Mutating a minibinder against a peptidylprolyl isomerase

The target, a peptidylprolyl isomerase from a candidate division KSB1 bacterium: MKPEADHIEVQHILIGFYGSLPGQSLNRPQSEAEALAKQVFEQAQQGADFDALVRQYSNDAYPGRYKLANAGVATTEGEYDRRMMVTGFGDVAFQLEVGEIGMAAYDPEKSKYGWHIIKRLQ

The starting binder, 70 residues long: SKKVFELILKILEENKEKFKDDEDFLLFLMFIKVSLKNESYSLYGQIDYYMKKFEPIFEPYKEEFEKASQ

The two are predicted to dock like this:
């Protein structure tokens, strides 16, 4: 695995499914969420405007931008500790190069809300 | 929502002395403070885990949480 940065900034798209997001009534089944996530991930990797994709597809609050400090690193102004994100999110995010886009796939334990398509901004 | 996060903060601050040496409590408290400062109210990180972990301190406020989420 690559050495991880102490501090990053990311933006993400969350794609959930029926029953995965407390407080939302999503009708799409898990299989359709997976297909949608792969489609949106491909659009992002092909250079589509990521902020526009967040507005169009994300089930999380816009803008979905997070400044993160790695585990064991002191947070600075406006930063979240990595450990407060779902595990799958942090594992993908801290392995990205600046400008790179990755995906944390749904996993009942590590990414329980659905698929996170993640772009590292800084 | 903002009202929900403000209620969580109130409850965490009321219990701060009891849990002053608990790393998970302090992480959750900081998460809530940062969220309010950033005006970012996502429920889709680890908030559910920490709400369950510290459920006894939140249980007396069940009705207030219902009102705050309206």
């Amino acid at each position: 695995m690559k050495p991880e940065a102490d501090h990053i900034e990311v933006q993400h798209i969350l794609i959930g499914f029926y029953g995965s997001l407390p407080g939302q009534s999503l009708n799409r089944p898990q299989s359709e969420a997976e297909a949608l996530a792969k489609q949106v991930f491909e659009q992002a990797q092909q250079g589509a405007d990521f902020d526009a994709l967040v507005r169009q597809y994300s089930n999380d609050a816009y803008p979905g931008r997070y400044k993160l400090a790695n585990a064991g690193v002191a947070t600075t102004e406006g930063e979240y500790d990595r450990r407060m994100m779902v595990t799958g999110f942090g594992d993908v995010a801290f392995q990205l190069e600046v400008g790179e886009i990755g995906m944390a796939a749904y996993d009942p334990e590590k990414s329980k809300y659905g698929w996170h398509i993640i772009k590292r901004l800084q | 929502s903002k009202k929900v996060f403000e209620l969580i903060l109130k409850i965490l601050e009321e219990n701060k002395e009891k849990f002053k040496d608990d790393e998970d409590f302090l992480l959750f408290l900081m998460f809530i403070k940062v969220s309010l400062k950033n005006e970012s109210y996502s429920l889709y990180g680890q908030i559910d885990y920490y709400m369950k972990k510290f459920e006894p301190i939140f249980e007396p406020y069940k009705e207030e949480f219902e009102k705050a989420s309206q």

The site consists mostly of target loops. The binder's second helix lies along target residues Glu77 to Met84, while the loop after it reaches target Asp60, Met85 and Tyr113, and its third helix meets target Met84 and Lys112. All structures and binding effects described here are computed, not measured.

What happens when the starting binder takes F31Y in its second helix and G45A in the loop?

Result: The modelled interface improves greatly, making this the current lead. Tyr31 packs against target Tyr80 and Met84, as phenylalanine did. Ala45 gives up glycine's backbone hydrogen bond to target Tyr113, while binder Ser42 gains a bond to target Tyr66 and binder Gln46 rearranges its bonds to the target backbone. Neither mutation can be credited alone.

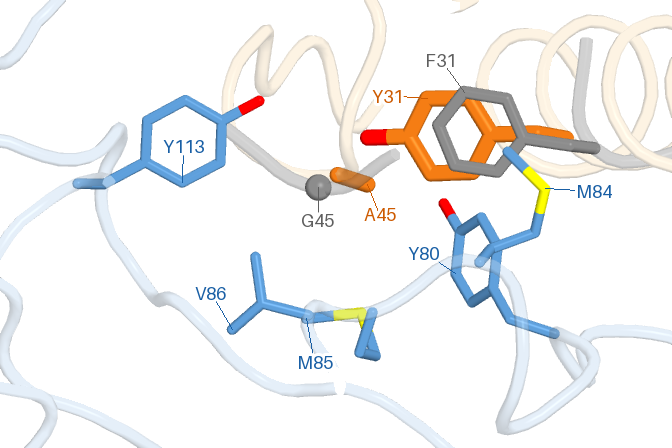
F31Y and G45A near target Tyr80, Met84 and Tyr113, with old side chains gray, new ones orange and target residues blue. These views use one predicted model apiece and draw its polar contacts as dashes; the text goes by what most predictions agree on, which may be fewer bonds.

What does S35Q, a longer polar side chain in the second helix, do?

Result: Predicted affinity decreases sharply. Ser35 donates or accepts a hydrogen bond with target Tyr80, but the glutamine design cannot be placed reliably, leaving the cause unclear. Serine stays.

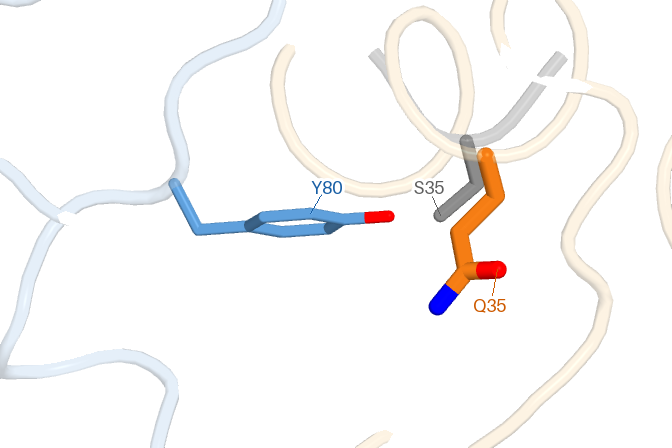
S35Q beside target Tyr80.

How about A45T, which adds a branch and a hydroxyl in the loop?

Result: This design ranks higher and becomes the current lead. Alanine only grazes the target, whereas Thr45 restores the backbone hydrogen bond to target Tyr113, and binder Leu43 adds another. Some bonds disappear, including that from binder Ser35 to target Tyr80. Threonine may favor a loop shape that presents its backbone well.

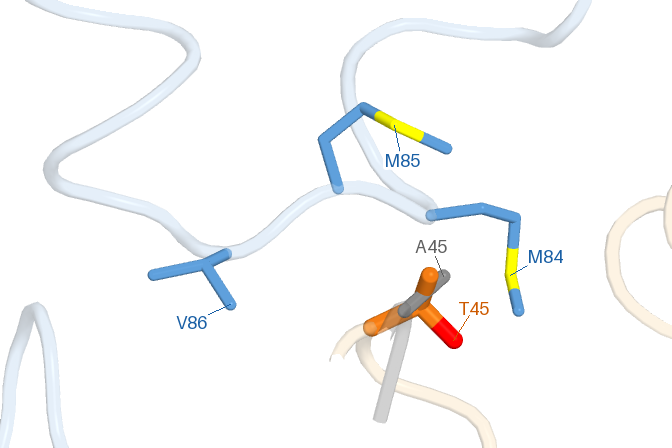
A45T with target Met84, Met85 and Val86.

Suppose S35R in the second helix is combined with Y50F in the third?

Result: Predicted affinity increases, and both mutations join the current lead. Where serine now hardly reaches target Tyr80, Arg35 packs against it and target Tyr66, also hydrogen bonding to Tyr66. Phe50 rests on target Met84 as tyrosine did. New bonds link binder Asn38 to target Tyr80 and binder Asp48 to target Tyr113. Arginine's long, flat-ended side chain suits aromatic neighbors, though its share of the gain is not isolated.

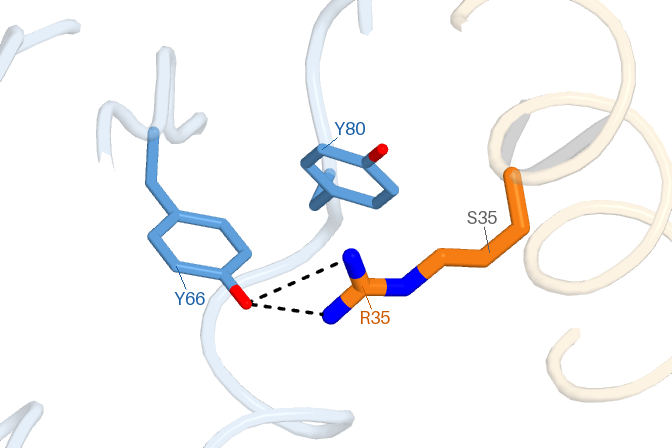
S35R with target Tyr66 and Tyr80.

Does L27M, a more flexible hydrophobic residue in the second helix, matter?

Result: The modelled interface is about as good as before, and leucine stays. Both side chains pack against target Asp81, Arg83 and Met84, suggesting that either shape serves. Binder Gln46 loses a hydrogen bond to target Thr87 without evident cost.

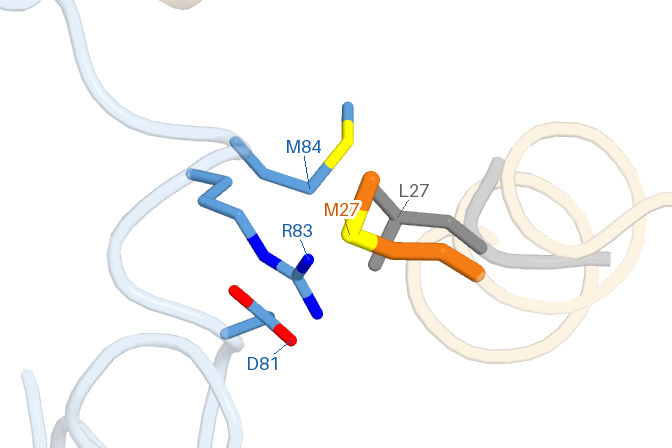
L27M against target Asp81, Arg83 and Met84.

What follows from changing neighbors in that helix, V34T and R35K?

Result: The design ranks far lower. Thr34 keeps valine's packing on target Gly78 and Tyr80, but brings a hydroxyl into it. Lys35 remains positive and touches target Tyr80, yet loses arginine's hold on target Tyr66. Either change could be responsible, and neither is kept.

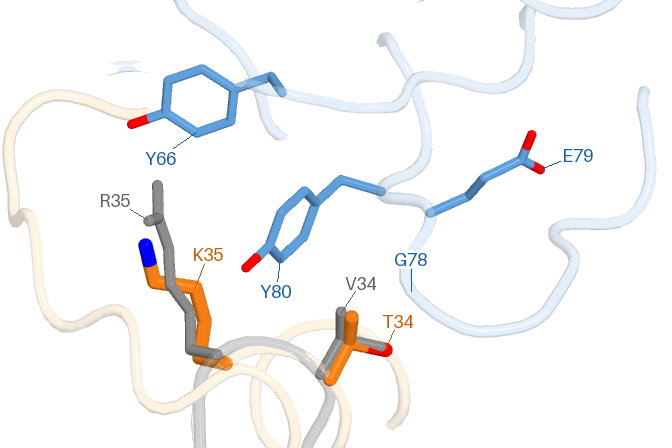
V34T and R35K with target Tyr66, Gly78 and Tyr80.

And if R35E reverses the charge at that position?

Result: This mutation is expected to hurt, so arginine remains. Glu35 packs on and hydrogen bonds to target Tyr80, but contact with target Tyr66 is gone, as are the bonds from binder Gln46 to target Thr87 and binder Asp48 to target Tyr113. Engaging Tyr80 alone seems a poor substitute.

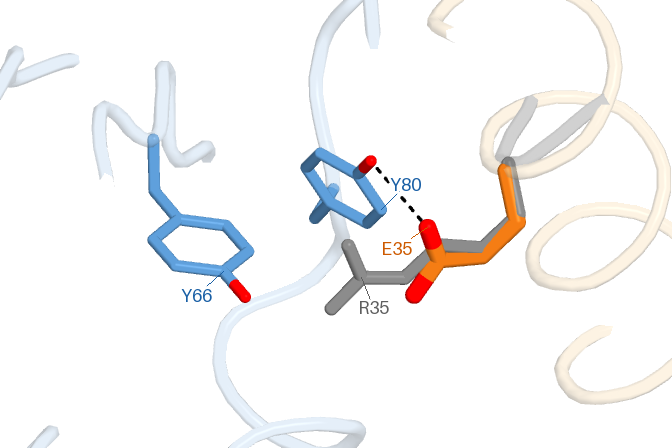
R35E with target Tyr66 and Tyr80.

How does the binder fare with Y31L in the second helix and T45M in the loop?

Result: The modelled interface deteriorates badly, and the pair is dropped. Leucine removes the ring lying against target Tyr80 and Met84, while methionine lengthens the residue whose backbone binds target Tyr113. No trustworthy pose emerges to show which matters more.

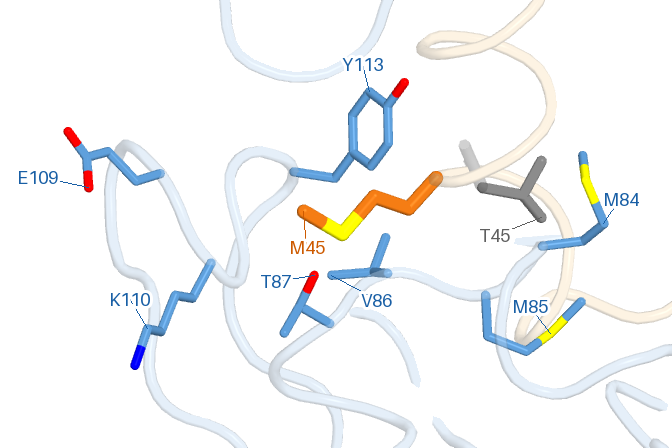
T45M, laid onto the earlier design's pose, near target Met84, Met85, Val86 and Tyr113.

What about a larger ring, Y31W, together with L43K in the loop?

Result: Predicted affinity decreases steeply, and the current lead stands. Tryptophan might crowd the place tyrosine occupies against target Tyr80 and Met84, and lysine adds charge where leucine brushes target Tyr113. With the binding pose uncertain, both remain conjectures.

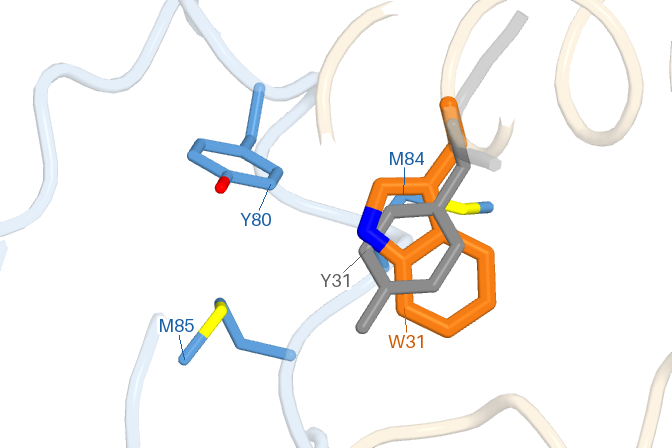
Y31W with target Tyr80, Met84 and Met85.

Where does R35N, a short neutral amide, leave the design?

Result: It ranks far lower and is set aside. Like glutamate, Asn35 packs on and hydrogen bonds to target Tyr80 but misses target Tyr66. Binder Phe28 also leaves target Met84. Since neutral asparagine fares worse than negative glutamate, reach and shape probably matter here, beyond charge.

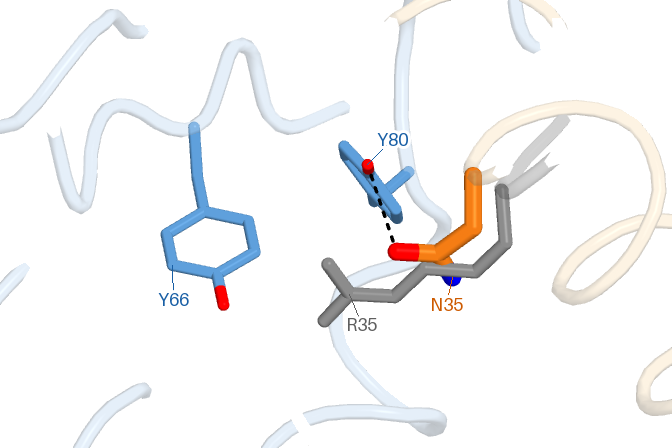
R35N with target Tyr66 and Tyr80.

What is the effect of trimming a polar side chain in the second helix with N38A?

Result: The mutation is expected to hurt greatly, and asparagine stays. Asn38 hydrogen bonds to target Tyr80 and the backbone of target Gly78, which alanine's methyl group cannot do. The mutant has no dependable pose, consistent with the amide anchoring this end of the helix.

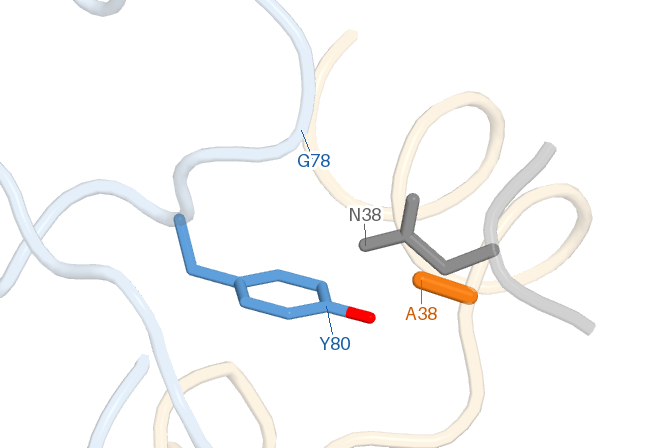
N38A, laid onto the earlier design's pose, with target Gly78 and Tyr80.

What does Y31M, trading a ring for a flexible chain, do by itself?

Result: Predicted affinity falls a long way, so tyrosine is retained. The model finds no convincing placement for this design. Methionine is hydrophobic, but probably cannot reproduce the broad, rigid face that Tyr31 offers target Tyr80 and Met84.

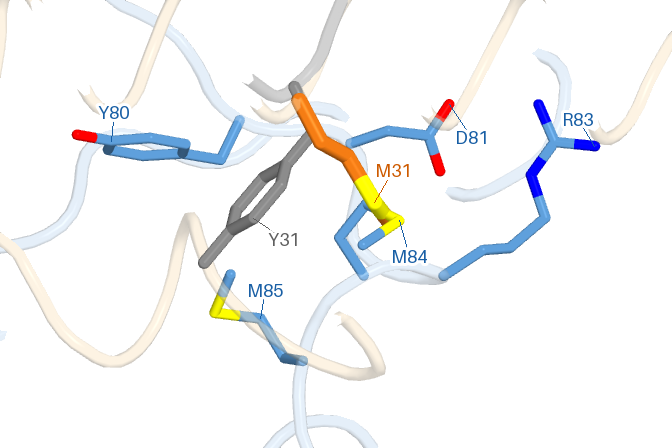
Y31M, laid onto the earlier design's pose, near target Tyr80, Arg83 and Met84.

Now consider R35K with D48E in the third helix: what comes of swaps that conserve charge?

Result: The modelled interface deteriorates markedly, and neither is adopted. Lys35 again loses target Tyr66. Glu48 preserves the salt bridge to target Lys112, but packs on target Tyr113 instead of hydrogen bonding to it. Binder Phe28 and Gln46 also lose contacts. Lysine is common to this design and the V34T one, which casts suspicion on it without isolating it.

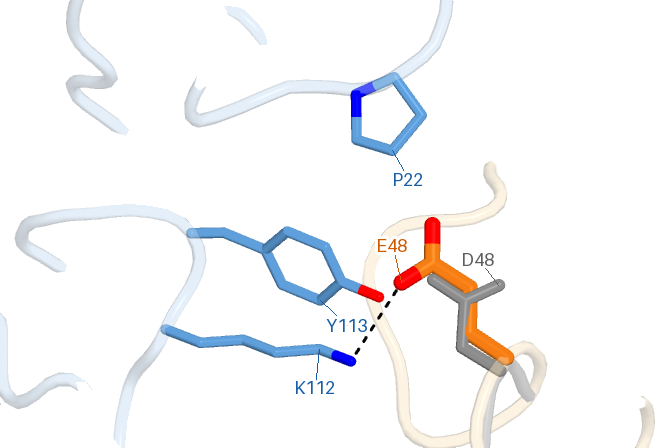
D48E with target Pro22, Lys112 and Tyr113.

How do F28L in the second helix and L43N in the loop compare with the current lead?

Result: The design ranks about level, so the current lead is unchanged. Leu28 lacks phenylalanine's steady contact with target Met84, and Asn43, like leucine, only skims target Tyr113. Binder Leu27 slips off Met84 and binder Asp48 loses its bond to Tyr113, while binder Val34 gains packing on target Glu79. Both mutated positions appear peripheral.

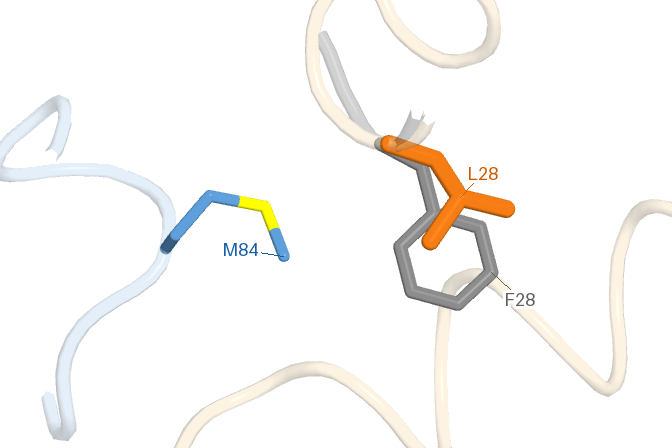
F28L beside target Met84.

What if T45G returns the loop to its original glycine?

Result: Predicted affinity decreases, and threonine stays. The backbone bond to target Tyr113 survives, so that bond alone cannot explain threonine's advantage. Binder Gln46 loses its bond to target Thr87, but that also happens harmlessly with L27M. Threonine may help by restraining the loop.

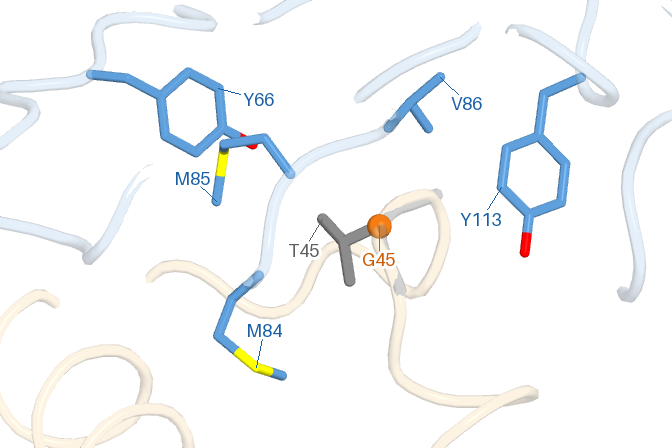
T45G near target Met84, Met85, Val86 and Tyr113.

And T45D, which puts a negative charge in the same place?

Result: This design ranks far lower and is not kept. The binder adopts a different pose, with Asp45 making only glancing contact with target Lys112 and Tyr113 and the backbone bond gone. A carboxylate may be costly to shield from water here.

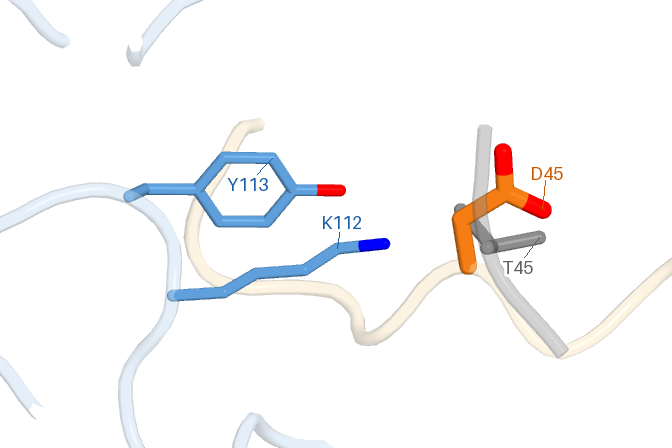
T45D with target Lys112 and Tyr113, the old binder laid onto the new pose.

What comes of V34A in the second helix with S42K in the loop?

Result: The pair is expected to hurt severely and is discarded. Alanine shrinks the group packing on target Gly78 and Tyr80, and lysine replaces the serine that hydrogen bonds to target Asp60. A salt bridge might seem possible, but no reliable pose appears, and the effects cannot be separated.

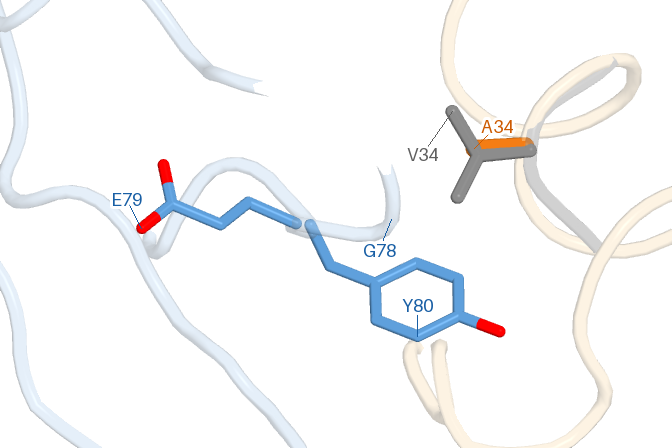
V34A, laid onto the earlier design's pose, with target Gly78, Glu79 and Tyr80.

The best design overall carries F31Y, S35R, G45T and Y50F. It ranks far higher than the start, and its interface is predicted with confidence.

Its sequence: SKKVFELILKILEENKEKFKDDEDFLLFLMYIKVRLKNESYSLYTQIDYFMKKFEPIFEPYKEEFEKASQ

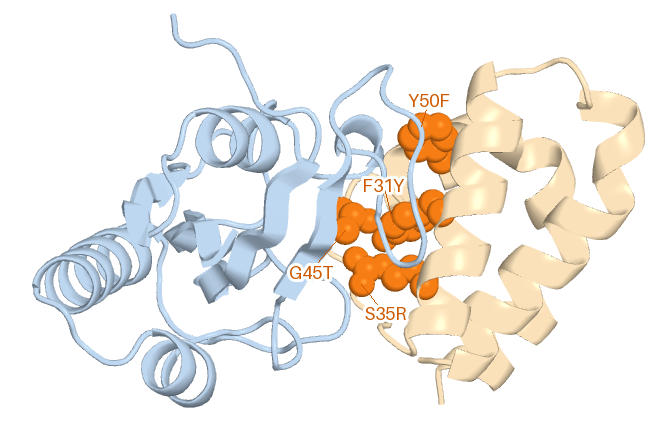
The final complex, target pale blue and binder pale orange, with side chains that differ from the start as orange spheres.

What, then, does this target want? Along the binder's second helix, the predictions favor a tyrosine-sized ring at 31 against target Tyr80 and Met84, arginine at 35 spanning target Tyr66 and Tyr80, and asparagine at 38 bonding to target Gly78 and Tyr80. In the loop, they favor small, branched, uncharged threonine at 45. Binder Val34, Ser42 and Asp48 are worth keeping, though each is changed only in a pair.

Binder Tyr44, packed among target Leu14, Leu21, Pro22 and Tyr113, Gln46 on target Met84 and Met85, and Lys37 paired with target Glu77 also carry the modelled interface, but go untested. Positions 27, 28 and 43 tolerate some change. The predictions argue against losing the ring at 31 or the amide at 38, shortening the arginine at 35, and placing glycine or aspartate at 45.